Tuning a nanobody against a Listeria HNH endonuclease

The target, an HNH endonuclease family protein from Listeria monocytogenes: IIADDVFLNNFSSFKTTNKLGLRYILKKINDSYSKEIAVLNDNNKIHLEHIMPIKADGWDIIKEEHEEYLWKIGNLTLLGSEYNKKSTNKIFNDKKDIYEYSEVQLTRKLLDYDEWNIDVIKERQVELAELAVNIWKV

The starting nanobody: QVQLVESGGGLVQPRGSLRLSCAASGFTYRPGVMSWYRQAPGKEREMVSTIFSRIELINYSDSVKGRFTISRDNAKNTVYLHMNSLKPEDTAVYYCNAKGRDDGPWGQGTQVTVSS

The site is a largely acidic stretch of the target, with a loop carrying Asp112 to Asn117 and a helical face running from Asp119 to Asn134. Numbering is sequential along each chain, and substitutions are always in the nanobody. Structures and binding effects are model predictions, so experiments might disagree. Each step is compared with the baseline, the best design so far.

What does p.Val33Gly + p.Phe52Tyr do? Val33 in CDR1 rests on target Glu123 and Glu127, and Phe52 in CDR2 on target Val126 and Glu130. Prediction: much lower affinity. No reliable pose emerges; glycine may leave a gap, though the added hydroxyl could also interfere.

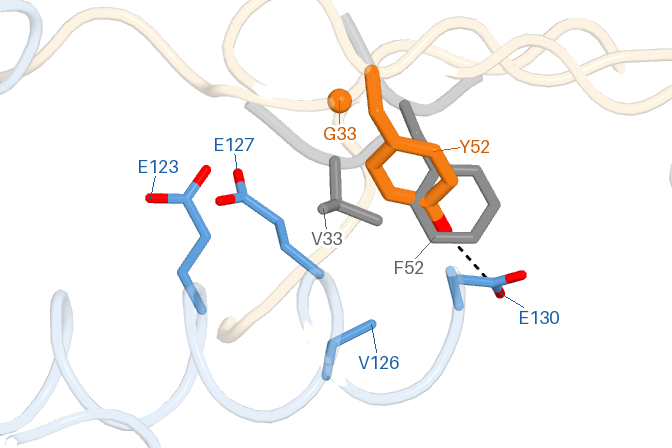
Old side chains are gray and new ones orange for p.Val33Gly + p.Phe52Tyr, with target Glu123, Val126, Glu127 and Glu130 in blue. Throughout, dashed lines are the polar contacts of just the one model drawn; the text goes by what most predictions agree on, which may be fewer bonds.

How does p.Thr28Gly + p.Tyr29Gly fare? In CDR1, Thr28 grazes target Glu115 and Asn117, while Tyr29 lies against target Asp119 and Val120. Prediction: beneficial, giving a new baseline. Neither glycine makes much contact, but binder Arg101 gains a salt bridge to target Glu123. Removing bulk may let the loops resettle.

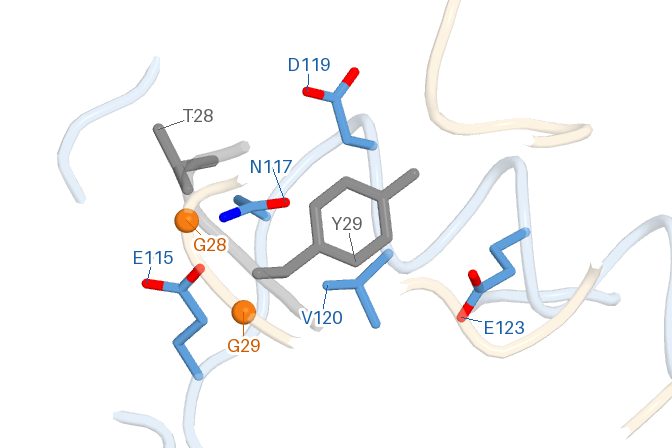
The pair p.Thr28Gly + p.Tyr29Gly near target Glu115, Asn117, Asp119 and Val120.

What about p.Asn59Arg + p.Gly100Trp? Asn59 in CDR2 hydrogen-bonds to target Glu130, and Gly100 in CDR3 skims target Asp119, Lys122 and Glu123. Prediction: weaker binding. Arg59 pairs with Glu130 and Trp100 lies on the helix, but binder Arg101 loses Glu123, possibly displaced by the large ring.

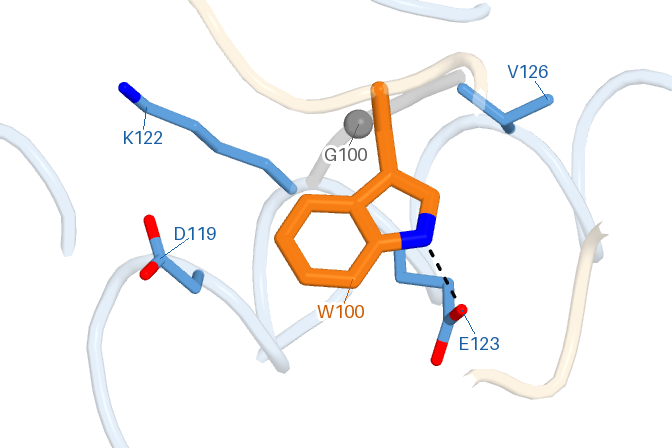
The p.Gly100Trp substitution beside target Lys122, Glu123 and Val126.

Can CDR2 take p.Arg54Asn + p.Leu57Arg? Arg54 stacks against target Tyr113 and forms salt bridges with target Glu123 and Glu127; Leu57 only brushes target Glu130, Leu131 and Asn134. Prediction: strongly deleterious. The pose becomes uncertain, plausibly because short, neutral asparagine cannot replace those bridges.

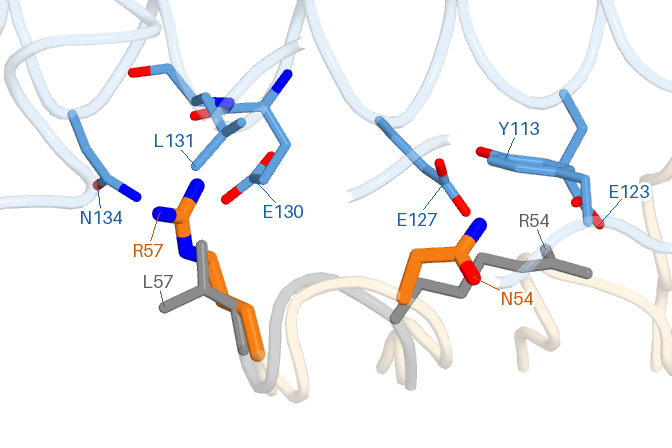
The pair p.Arg54Asn + p.Leu57Arg on the earlier pose, with target Tyr113, Glu123, Glu127 and Glu130.

What follows from p.Arg54Gly + p.Lys99Arg? Arg54 holds the same bridges, while Lys99 in CDR3 scarcely reaches target Glu123 and Val126. Prediction: binding is greatly diminished. Again there is no dependable pose, and losing Arg54 is the common factor.

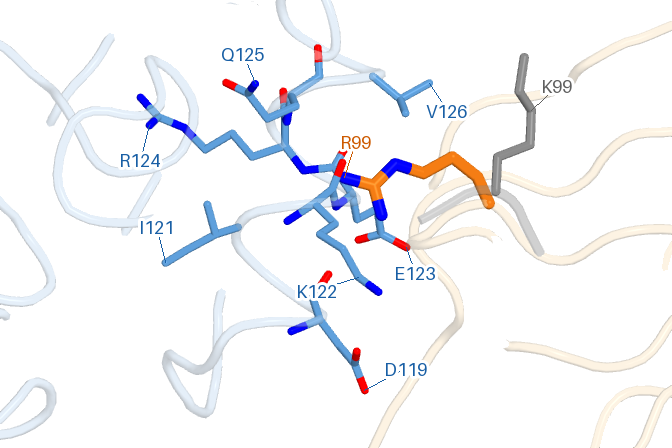
The p.Lys99Arg substitution on the earlier pose, near target Asp119, Glu123 and Val126.

How about p.Gly28Asn + p.Arg101Tyr? Gly28 grazes target Glu115; Arg101 in CDR3 leans on target Asp119 and pairs with target Glu123. Prediction: lower affinity. No trustworthy pose is available, but removing a positive charge beside these acids is a plausible cause.

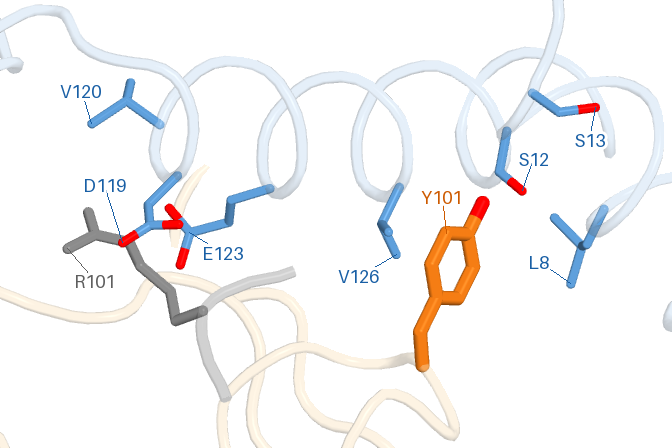
The p.Arg101Tyr substitution on the earlier pose, near target Asp119, Val120 and Glu123.

What happens with p.Val33Ile + p.Lys99Arg? Val33 sits on target Glu123 and Glu127, and Lys99 remains at the fringe of the helix. Prediction: tighter binding, so both enter the baseline. Ile33 extends to target Val126 and adds a backbone hydrogen bond to Glu123. Arg99 bridges to Glu123, while binder Arg101 switches to target Asp119. Fuller packing and better charge pairing may both contribute.

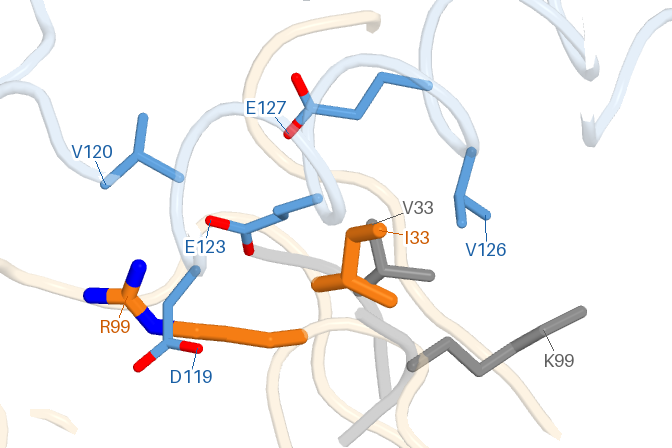
The pair p.Val33Ile + p.Lys99Arg against target Glu123, Val126 and Glu127.

Where does p.Gly29Arg + p.Asn59Tyr lead? The Gly29 backbone now hydrogen-bonds to target Glu115, and Asn59 still bonds to target Glu130. Prediction: far weaker binding. Arg29 pairs with target Glu123 as binder Arg99 loses it, and Tyr59 reaches target Ile1 and Ile2. The new contacts may reflect a shifted, less favorable fit.

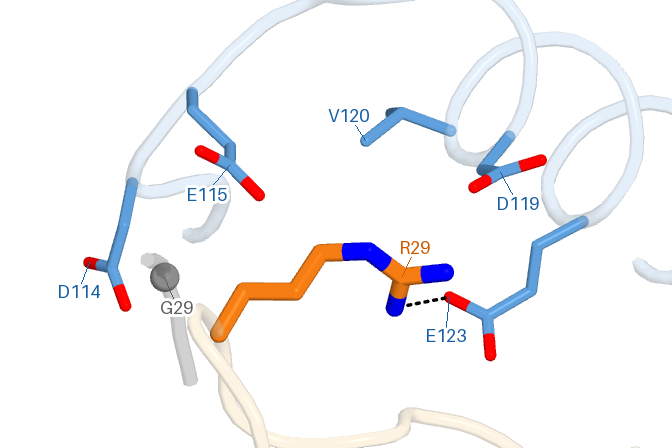
The p.Gly29Arg substitution near target Glu115, Val120 and Glu123.

What comes of p.Gly28Ala + p.Leu57Lys? Gly28 is barely in contact with target Glu115, and Leu57 now rests on target Glu130. Prediction: binding is boosted, and both are carried forward. The Ala28 backbone bonds to target Asn117, while Lys57 forms a salt bridge with Glu130 and a hydrogen bond to its backbone. Lysine probably suits this acid better than leucine, though the two effects are not separated.

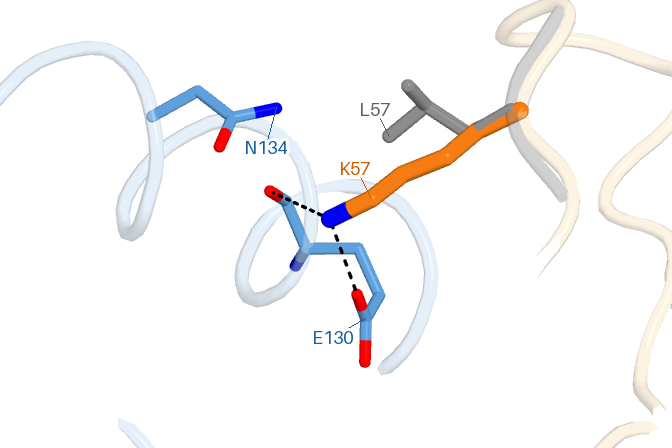
The p.Leu57Lys substitution beside target Glu130 and Asn134.

How does the design respond to p.Ile33Val + p.Arg54Gly? Ile33 covers target Glu123, Val126 and Glu127, and Arg54 now bridges target Asp112 as well as both glutamates. Prediction: severely deleterious. No convincing pose remains. Valine supported one in earlier baselines, so Gly54 is the likelier cause.

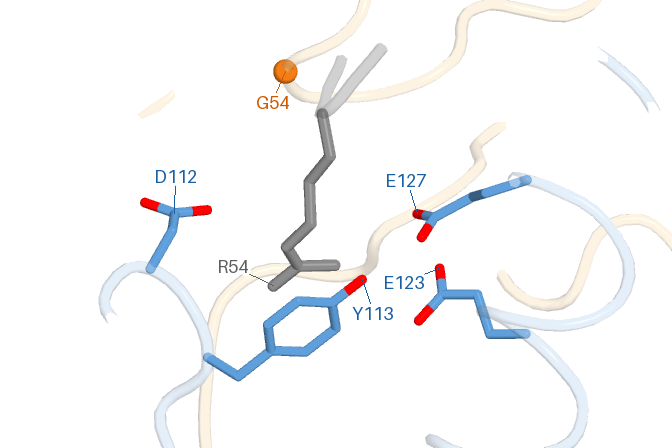
The p.Arg54Gly substitution on the earlier pose, with target Asp112, Tyr113, Glu123 and Glu127.

What of p.Arg54Met + p.Ile55Val? Next to Arg54 and its bridges, Ile55 nestles against target Glu127 and Leu131. Prediction: affinity is lower. Val55 keeps those partners, and Met54 lies along target Asp112, Tyr113 and Glu127. Methionine appears to mimic arginine's long stem, preserving a pose without supplying the charge.

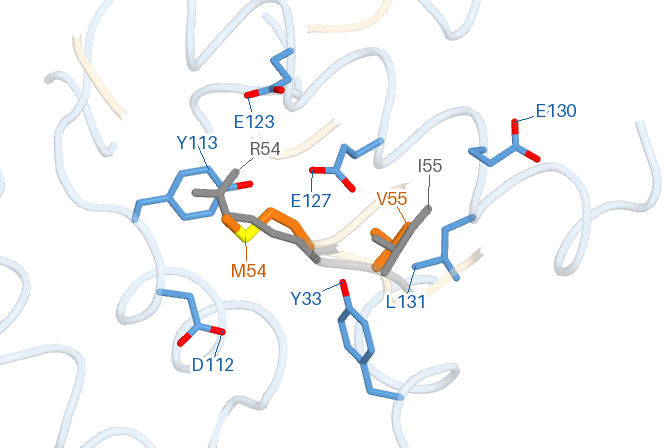
The pair p.Arg54Met + p.Ile55Val among target Asp112, Tyr113, Glu127 and Leu131.

What is the effect of p.Arg30Tyr + p.Arg101Asn? Arg30 in CDR1 pairs with target Asp112 and bonds to its backbone; Arg101 pairs with target Asp119, close to the like charge of target Lys122. Prediction: diminished binding. Tyr30 makes a backbone hydrogen bond to target Asp114, and Asn101 has no lasting contact. Either lost salt bridge could matter.

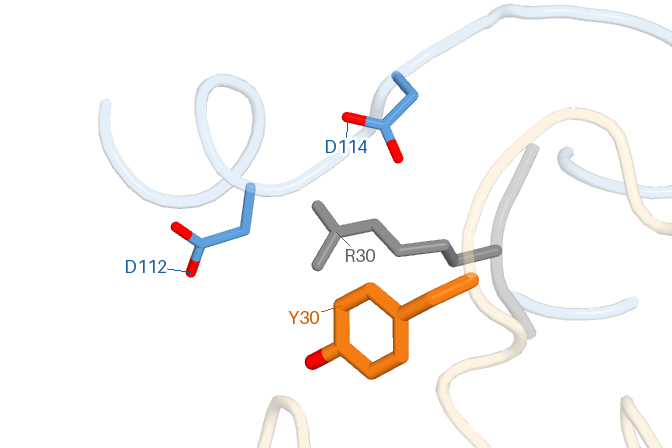
The p.Arg30Tyr substitution near target Asp112 and Asp114.

How does p.Ile55Val + p.Asn59Pro turn out? Ile55 touches target Glu127 and Leu131, and Asn59 bonds to target Glu130. Prediction: affinity falls sharply. The pose is unresolved. Since Val55 allowed one before, suspicion falls on proline, which cannot donate that hydrogen bond and may distort the strand.

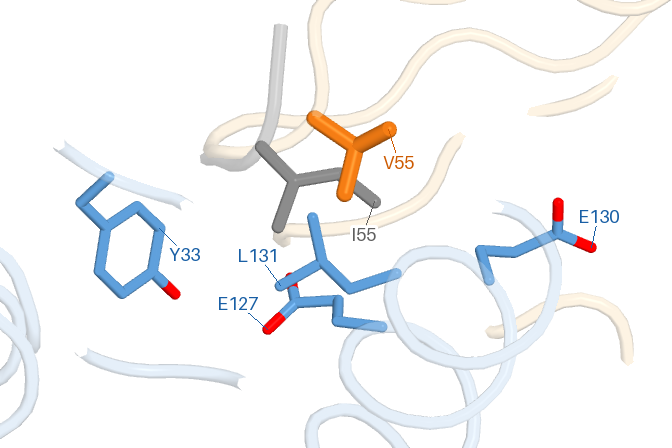
The p.Ile55Val substitution on the earlier pose, with target Glu127, Glu130 and Leu131.

And p.Arg54Tyr + p.Ile55Asn? These neighbors supply the bridges to target Asp112, Glu123 and Glu127 and the nonpolar contact with target Leu131. Prediction: much weaker binding. No credible pose results, perhaps because charge and hydrophobic packing are removed together.

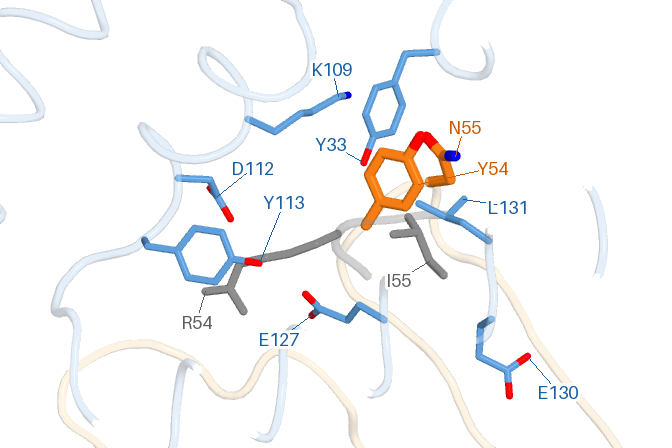
The pair p.Arg54Tyr + p.Ile55Asn on the earlier pose, near target Asp112, Tyr113, Glu127 and Leu131.

What does p.Ala28Leu + p.Arg99Tyr bring? Ala28 has its backbone bond to target Asn117, and Arg99 lies on target Asp119 while bridging to target Glu123. Prediction: deleterious. Leu28 touches target Glu115 instead, and Tyr99 rests on Glu123 without pairing charges. Packing seems a poor exchange for those polar links.

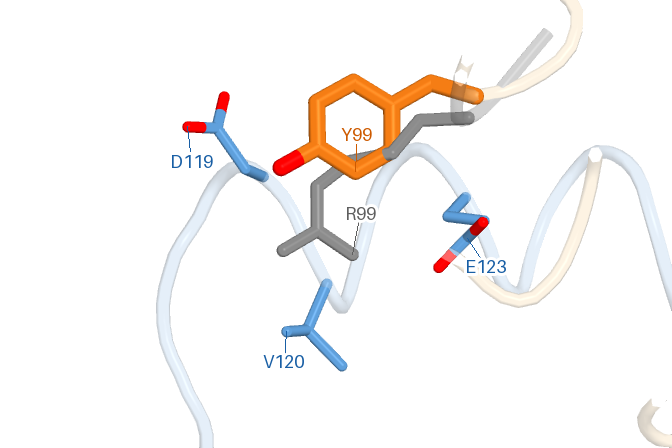
The p.Arg99Tyr substitution beside target Asp119, Val120 and Glu123.

What changes with p.Ala28Asn + p.Arg30Ser? Ala28 bonds to target Asn117, and Arg30 to target Asp112. Prediction: neutral, so the baseline stays. Asn28 retains the backbone bond, and Ser30 hydrogen-bonds to target Asp114. The Arg30 bridge thus looks replaceable, hinting that the earlier p.Arg30Tyr + p.Arg101Asn loss came from position 101 or from tyrosine's bulk.

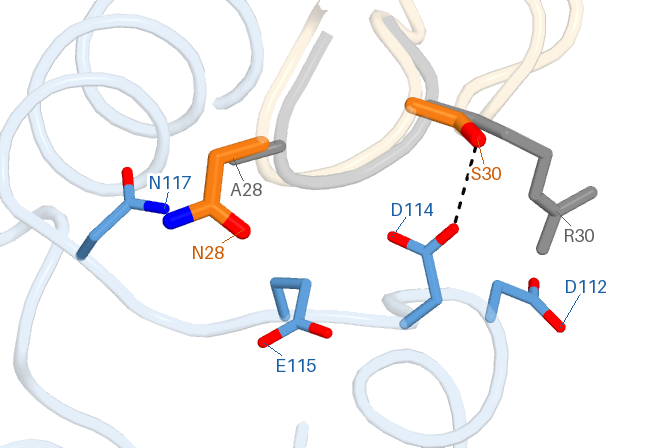
The pair p.Ala28Asn + p.Arg30Ser near target Asp112, Asp114, Glu115 and Asn117.

How does p.Lys57Leu + p.Arg99Lys compare? Lys57 pairs with target Glu130, and Arg99 with target Glu123. Prediction: far lower affinity. Leu57 merely rests on Glu130, Lys99 touches target Val126, and several CDR1 hydrogen bonds disappear. Both positions lose their salt bridges, suggesting that a positive charge at 99 also needs the right geometry.

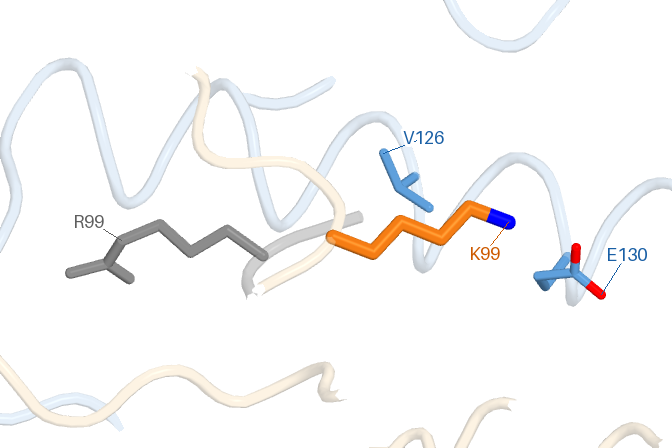
The p.Arg99Lys substitution, with the old binder laid onto the new pose, near target Val126 and Glu130.

The best design carries p.Thr28Ala + p.Tyr29Gly + p.Val33Ile + p.Leu57Lys + p.Lys99Arg. It has a confidently modelled interface and is predicted to bind much more tightly than the start.

Its sequence: QVQLVESGGGLVQPRGSLRLSCAASGFAGRPGIMSWYRQAPGKEREMVSTIFSRIEKINYSDSVKGRFTISRDNAKNTVYLHMNSLKPEDTAVYYCNARGRDDGPWGQGTQVTVSS

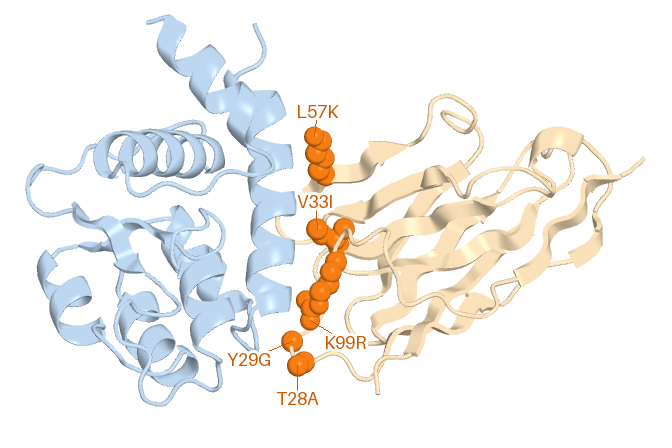
The final complex, with the target pale blue, the nanobody pale orange and side chains that differ from the start as orange spheres.

Against this target, the predictions favor long, positive side chains placed to meet particular acids. Binder Arg54 has the strongest support, bridging target Asp112, Glu123 and Glu127, and every variant replacing it fares worse. Binder Arg99, Arg101 and Lys57 serve target Glu123, Asp119 and Glu130, respectively. Binder Ile33, Phe52 and Ile55 add nonpolar packing along the helix, and Asn59 offers a compact hydrogen-bond donor to target Glu130. In CDR1, the predictions favor glycine at 29 and tolerate alanine or asparagine at 28 and serine at 30.

Since substitutions come in pairs, individual assignments remain inferences. The patterns to avoid are neutralizing binder positions 54, 99 or 101, putting glycine at 33 or proline at 59, and adding bulk at 29, 59 or 100, even when it brings another salt bridge.